# Side-chain substitutions in a minibinder against a plasmid maintenance system killer protein

The target, a plasmid maintenance system killer protein from Bacteroidota, possibly one domain of it: MIYSITHKGLKKYWTKDDSSKLPSEMIDRIREILDIIDSVEEVPQDFEPFKGLRLHPLKGKLKGFWSVDVTGNYRIIFRFESKNAYDLDLLDTH

The starting binder, 78 residues long: DPRVAAVRARFKAIPGLKNYQRRMATLVMVKLHRSVREGDERAFEKYERIADFVIAGFPAGITRERMEAIYDAAEAEQ

In silico complex, binder last:
């Protein structure tokens, strides 16, 4: 279950169905990703059916985060512990 | 798994899903995939039955509250 979201545009979308702070072309993909993150109980195991997301752990300053691909250079990152996802953020990797 | 693929195809065939319906369909699909991976046929049959209810309920104009209550009751079953 999603417990916390760092990115204000993602938070507004997830909690209020208000996508006005997100790029309109990414909305459907973002929704798909948020729904999957909210539904999984184990990472990486429960992402196996969703290979197009390219789920992988991050290193360095972002150690402890997982990353999934939104579109282009945009990623959603999150921490995961005990069936819950924390600190969801939307990043541009350029 | 062909059984999971069949359920996914049924969800994909439904046009115009609202956000709560997409979330519920995703949750069912995750549970089905987990059941197959864990070899838990009892859980698979439970979530396959839940999928049937959810799929039938989406076009029927059932309220979000009622659909969520049906899901919660079915999830609590053994």
């Amino acid at each position: 279950m999603i417990y916390s979201i760092t990115h204000k545009g993602l938070k507004k979308y997830w909690t209020k169905d208000d996508s006005s702070k997100l790029p309109s072309e990414m909305i459907d993909r973002i929704r798909e990703i948020l729904d999957i993150i909210d539904s999984v109980e184990e990472v990486p195991q429960d992402f196996e059916p969703f290979k197009g997301l390219r789920l992988h752990p991050l290193k360095g300053k972002l150690k402890g985060f997982w990353s999934v691909d939104v579109t282009g250079n945009y990623r959603i990152i999150f921490r995961f512990e005990s069936k819950n996802a924390y600190d969801l953020d939307l990043l541009d990797t350029h | 798994d062909p059984r999971v693929a069949a359920v996914r195809a049924r969800f994909k065939a439904i046009p115009g899903l609202k956000n709560y319906q997409r979330r519920m369909a995703t949750l069912v699909m995750v549970k089905l995939h987990r059941s197959v991976r864990e070899g838990d046929e009892r859980a698979f049959e439970k979530y396959e039955r839940i999928a049937d209810f959810v799929i039938a309920g989406f076009p029927a104009g059932i309220t979000r509250e009622r659909m969520e209550a049906i899901y919660d009751a079915a999830e609590a079953e053994q």

The binder's second helix lies across an acidic stretch of the target. Target Asp35, Asp38 and Asp46 sit in helices and Asp17, Glu41 and Glu42 in loops, with nonpolar surface supplied by Trp14, Ile36, Val40, Pro49 and Phe50. All structures and outcomes here come from a prediction model, and none is an experimental measurement. Each mutant is made from, and compared with, the best design so far, called the working design. Substitutions always name binder residues.

1. Arg22His/Pro59Lys/Arg66Glu replaces an arginine that pairs with target Asp28, along with two residues in the third and fourth helices that make no lasting target contact. The mutant is superior by the score and becomes the working design. His22 rests against target Arg31, while Lys59 and Glu66 stay out of the interface. Binder Arg23 loses its salt bridge to target Asp38, and binder Asn19 and Arg34 lose some packing. Histidine may be an easier neighbour for a positive side chain, but the contacts do not clearly explain the gain.

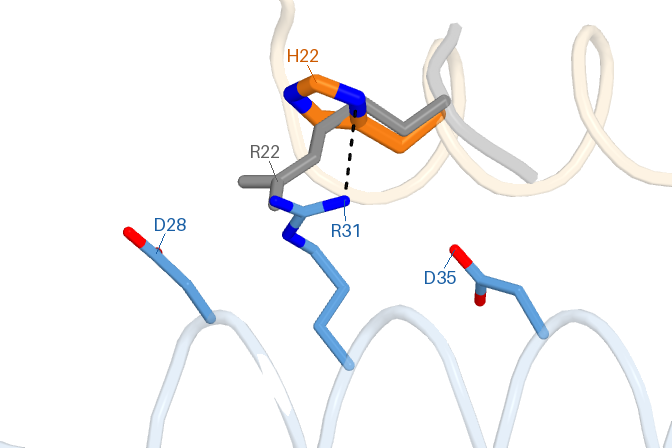
Arg22His beside target Asp28, Arg31 and Asp35, with the old side chain gray, the new one orange and target residues blue. Here and below, any dashes link polar atoms that lie close in one sampled model; the description keeps to bonds found in a majority of the models.

2. Arg23Asn/Arg34Lys/Arg37His changes three arginines. The first packs on target Trp14 and Asp35, the second pairs with Glu41, Glu42 and Asp46, and the third engages Glu42, Gln45 and Asp46. By the score, the result is far inferior. Asn23 hydrogen-bonds to target Asp35 and Asp38 but leaves Trp14, Lys34 keeps two salt bridges, and His37 holds nothing steadily. Shorter, largely neutral residues at 23 and 37 probably suit this acidic surface less well.

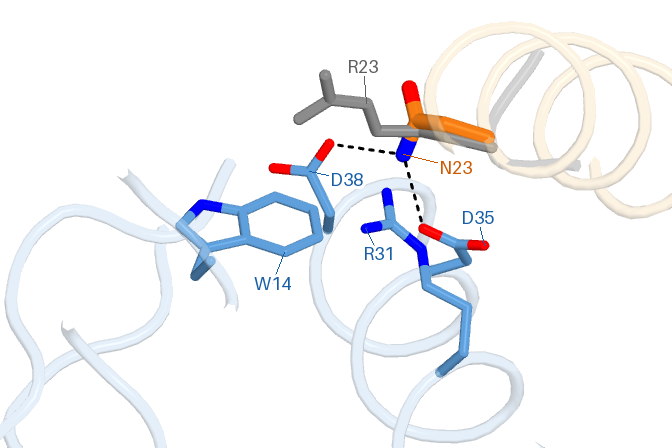
Arg23Asn with target Trp14, Asp35 and Asp38.

3. In Tyr20Trp/Leu27Arg/Arg34Lys, the old tyrosine has no steady target contact, the leucine lies on target Ser39, and the arginine pairs with target Glu41, Glu42 and Asp46. This combination proves superior by the score, and all three substitutions are carried forward. Trp20 also stays clear of the target. Arg27 keeps the Ser39 packing and adds a backbone hydrogen bond, while Lys34 pairs with Glu42 and Asp46. Binder Arg37 trades its Glu42 salt bridge for packing on Asp46. The added positive charge at 27 may help, though its share cannot be separated. Lys34 is evidently tolerated, which points to the other two substitutions in mutant 2.

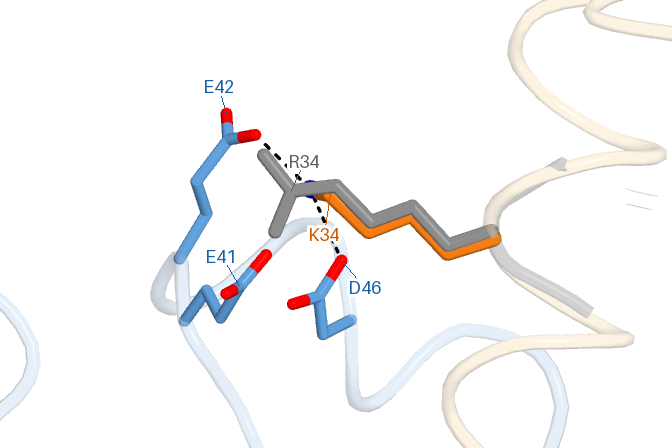
Arg34Lys with target Glu41, Glu42 and Asp46.

4. Arg23Phe/Lys31Asn/Arg37Phe alters the residues that now form salt bridges to target Asp35, Glu41 and Asp46, respectively. The mutant is far inferior by the score, and the model cannot place it confidently. Aromatic rings and an amide offer no charge to these carboxylates, a likely reason.

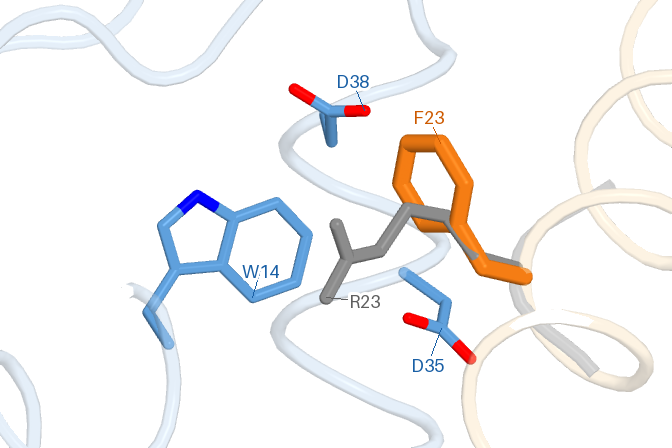
Arg23Phe laid onto the earlier design's pose, near target Trp14, Asp35 and Asp38.

5. Asn19Arg/Arg23Ala/Glu38Lys involves an asparagine touching target Tyr13 and Asp17, the arginine on target Trp14 and Asp35, and a glutamate close to the like charge of target Glu42. The score rates it inferior. Arg19 pairs with Asp17 and hydrogen-bonds to the Tyr13 backbone, Lys38 pairs with Glu42, and Lys34 gains Glu41, but Ala23 only grazes Asp35. New salt bridges apparently fail to make up for the missing arginine.

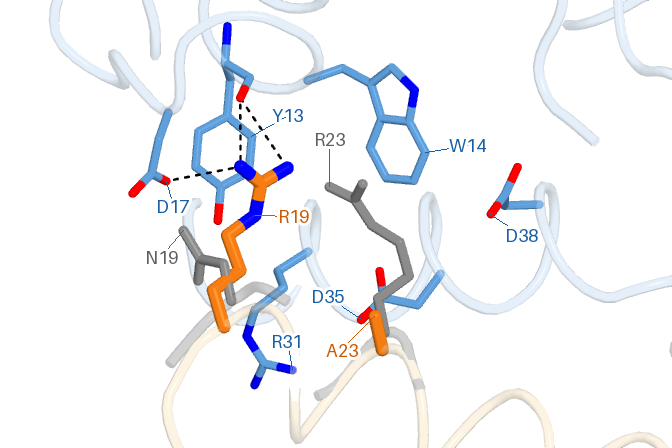
Asn19Arg and Arg23Ala with target Tyr13, Trp14, Asp17 and Asp35.

6. Asn19Lys/His22Glu/Thr26Lys puts charges where the binder meets target Tyr13 and Asp17, Arg31, and Asp35 and Ile36, in that order. It comes out far inferior by the score. Lys19 contacts Tyr13 and Arg31 but loses Asp17, Glu22 pairs with Arg31, and Lys26 reaches target Glu32 while keeping its packing. With two salt bridges gained, the contacts leave so large a drop unexplained.

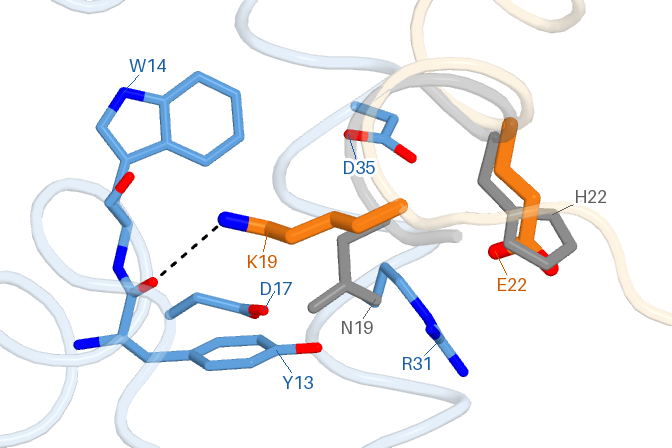
Asn19Lys and His22Glu with target Tyr13, Asp17 and Arg31.

7. His22Asp/Thr26Ser/His33Leu changes residues resting on target Arg31, on Asp35 and Ile36, and on Pro49. By the score this mutant is far inferior, and no reliable arrangement emerges. Serine lacks threonine's methyl group and aspartate adds negative charge near an acidic site; either could contribute.

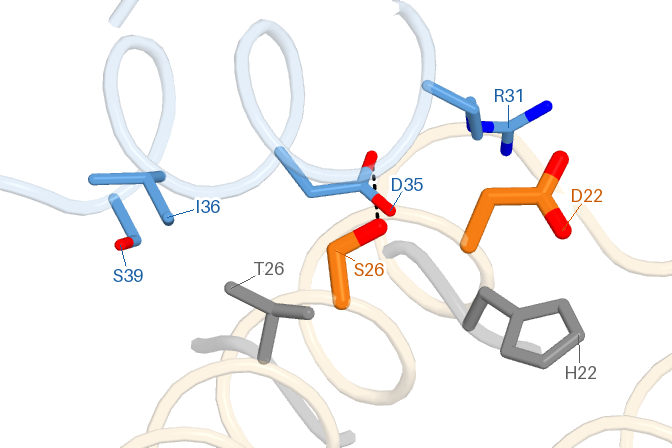
Thr26Ser and His22Asp with target Arg31, Asp35 and Ile36.

8. His22Gln/Arg23Pro/Thr26Asp reworks the helical turn that covers target Trp14, Arg31, Asp35 and Ile36. The outcome is far inferior by the score, with the binder's position uncertain. Proline may distort the helix, and Asp26 would face the like charge of target Asp35.

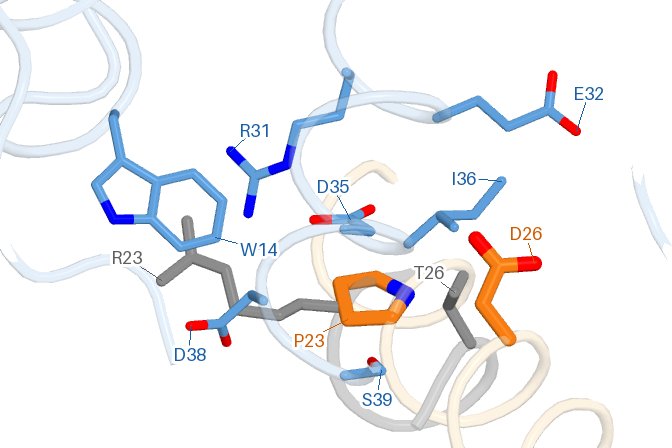
Thr26Asp and Arg23Pro with target Trp14, Asp35 and Ile36.

9. His22Tyr/His33Ile/Lys34Tyr replaces the histidines on target Arg31 and Pro49 and the lysine between target Glu42 and Asp46. The score marks it far inferior, and the modelled complex is unreliable. Tyrosine cannot reproduce the lysine's two salt bridges, which may account for part of the loss.

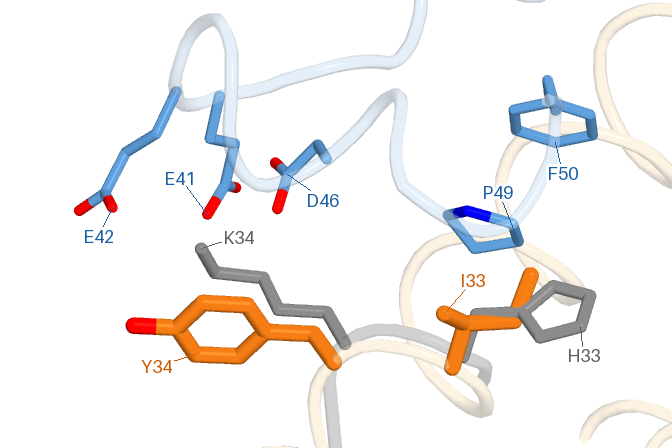
Lys34Tyr and His33Ile with target Glu42, Asp46 and Pro49.

10. Arg27Gln/Lys34His/Arg37Tyr acts on the contact with target Ser39 and on both residues that engage the acidic patch around target Asp46. This mutant is far inferior by the score and has no dependable placement. Removing three positive charges plausibly weakens the predicted attraction to the site.

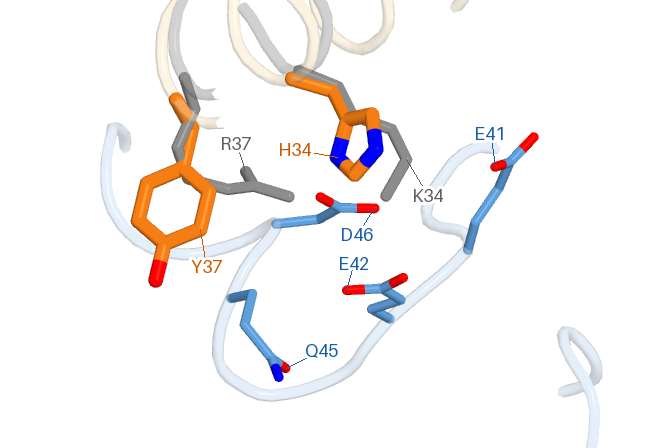
Lys34His and Arg37Tyr with target Glu42, Gln45 and Asp46.

11. Arg23His/Val30Tyr/Glu38Ala changes the arginine on target Trp14 and Asp35, a valine nestled against target Ser39, Val40 and Phe50, and the glutamate near target Glu42. It is far inferior by the score, and the model settles on no clear complex. Tyrosine may be too large for the valine's place, and histidine too short for the arginine's, masking any relief of repulsion by Ala38.

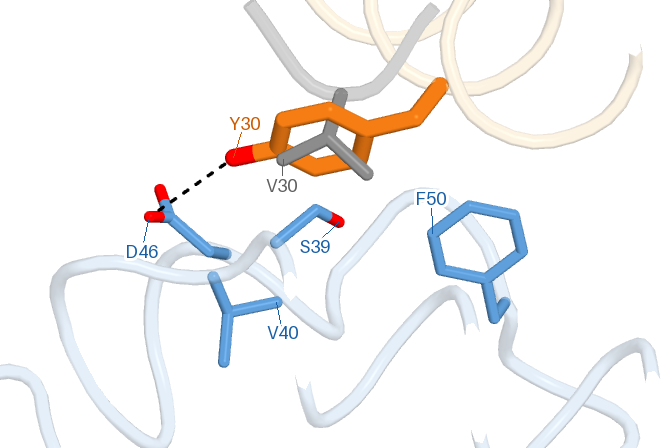
Val30Tyr with target Ser39, Val40 and Phe50.

12. Lys31Trp/Lys34Tyr/Arg37His puts rings in place of the partners of target Glu41, Glu42 and Asp46. By the score the change is far inferior, and the docking is doubtful. Those carboxylates are probably left without a countercharge.

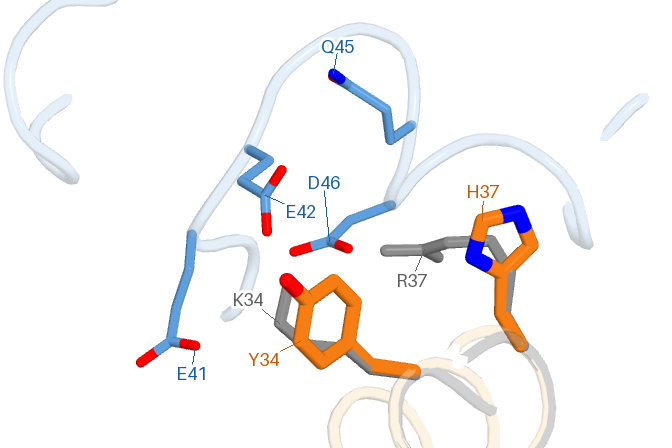
Arg37His and Lys34Tyr laid onto the earlier design's pose, near target Glu42, Gln45 and Asp46.

13. Asn19Val/Arg23Lys/Lys31Phe alters the residues that make polar contacts with target Asp17, Asp35 and Glu41. The mutant ranks far inferior by the score. Val19 shifts to target Arg31, and Phe31 touches Glu41 without pairing. Lys23 still packs on Trp14 and Asp35, but its salt bridge goes to target Asp38. Losing the three original polar links is a plausible cause, even with the charge at 23 retained.

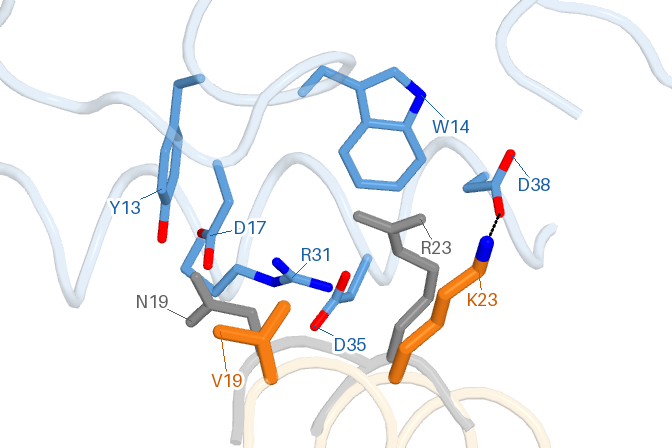
Arg23Lys and Asn19Val with target Trp14, Asp17, Arg31, Asp35 and Asp38.

14. His33Arg/Lys34Glu/Arg37Lys changes the histidine on target Pro49, the lysine paired with Glu42 and Asp46, and the arginine holding Gln45 and Asp46. The score is far inferior, and the binder cannot be located with confidence. Glu34 would face two target carboxylates, so repulsion is likely and Lys37 cannot be judged alone.

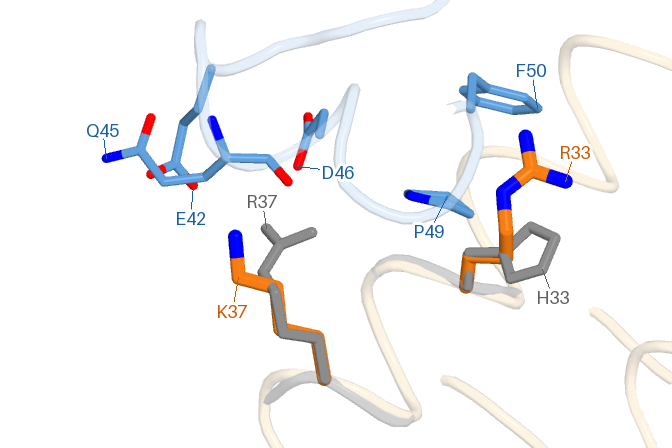
His33Arg and Arg37Lys laid onto the earlier design's pose, near target Gln45, Asp46 and Pro49.

15. Asn19His/Arg23Met/Thr26Val replaces polar residues that together touch target Tyr13, Trp14, Asp17, Asp35 and Ile36. The result is far inferior by the score. Met23 and Val26 preserve their predecessors' packing, His19 moves to target Trp14 and Arg31, and Arg27 stops packing on Ser39. The polar bonds to Asp17 and Asp35 are gone, suggesting that shape alone is not enough here.

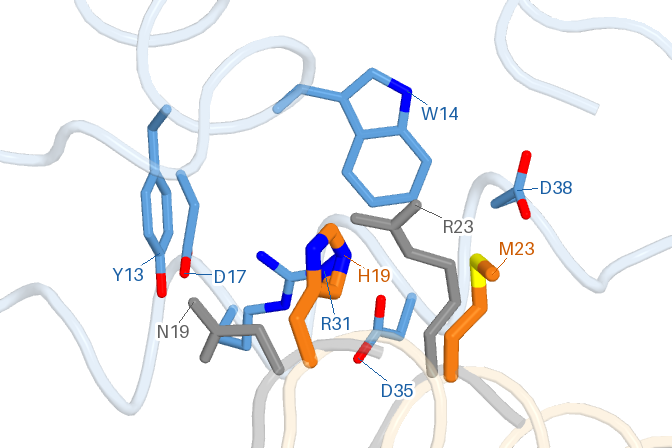
Arg23Met and Asn19His with target Trp14, Asp17, Arg31 and Asp35.

16. Asn19Thr/Arg23Leu/Lys31Arg substitutes the partners of target Asp17, Asp35 and Glu41. By the score it is inferior. Thr19 takes over from His22 in touching target Arg31, and Leu23 packs on target Trp14, Asp35 and Asp38 without polar bonds. Binder Arg31 keeps the Glu41 salt bridge and hydrogen-bonds to the Ser39 backbone, while Arg27 gains target Asp38. These additions may partly offset the bonds lost at 19 and 23.

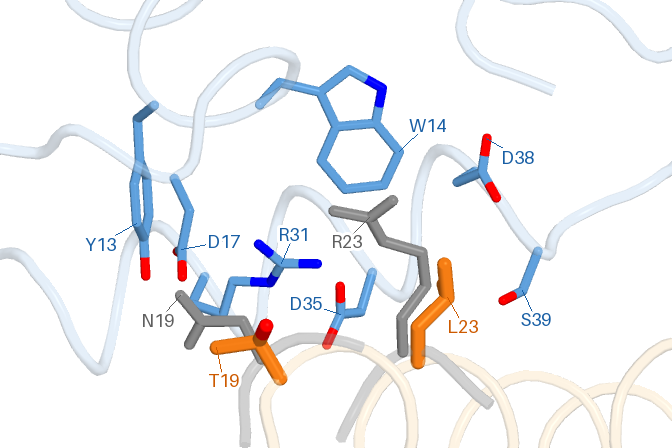
Arg23Leu and Asn19Thr with target Trp14, Asp17, Arg31, Asp35 and Asp38.

17. Thr26Asn/Lys31Arg/Arg37Leu changes the threonine on target Asp35 and Ile36, the lysine paired with Glu41, and the arginine on Gln45 and Asp46. This mutant is far inferior by the score, with no trustworthy binding geometry. Since arginine at 31 keeps its salt bridge in mutant 16, Asn26 and the uncharged Leu37 are the likelier causes.

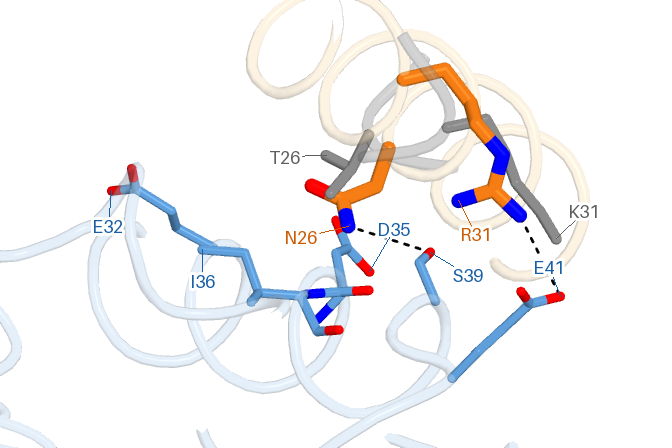
Thr26Asn and Lys31Arg with target Asp35, Ile36, Ser39 and Glu41.

The best design overall is mutant 3, which carries Tyr20Trp/Arg22His/Leu27Arg/Arg34Lys/Pro59Lys/Arg66Glu. It is far superior to the start by the score, and its interface is predicted with confidence.

Its sequence: DPRVAAVRARFKAIPGLKNWQHRMATRVMVKLHKSVREGDERAFEKYERIADFVIAGFKAGITREEMEAIYDAAEAEQ

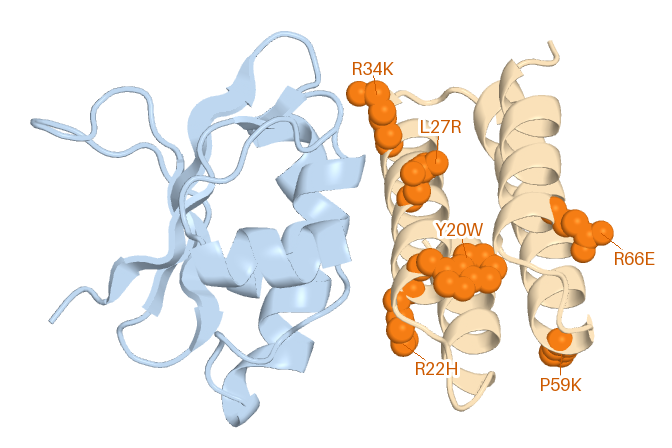
The whole final complex, with the target pale blue, the binder pale orange and side chains that differ from the start as orange spheres.

The predictions favor a helix that presents long, positive side chains to the target's carboxylates, although grouped substitutions make each assignment an inference. Binder Arg23 serves target Trp14 and Asp35, and Arg37 serves Gln45 and Asp46; every mutant replacing either is inferior. Lysine or arginine at binder positions 31 and 34 pairs with the target's Glu41, Glu42 and Asp46 cluster, and arginine at 27 fits over Ser39.

Between these charges, the model favors compact residues: Thr26 on target Asp35 and Ile36, and Val30 against Val40 and Phe50. At the edges, binder Asn19 hydrogen-bonds to target Asp17, while His22 and His33 rest on target Arg31 and Pro49. The predictions disfavor exchanging the positive residues for neutral or acidic ones, and probably bulk at 30 or proline within the helix. Extra salt bridges elsewhere do not appear to compensate for losing the central contacts.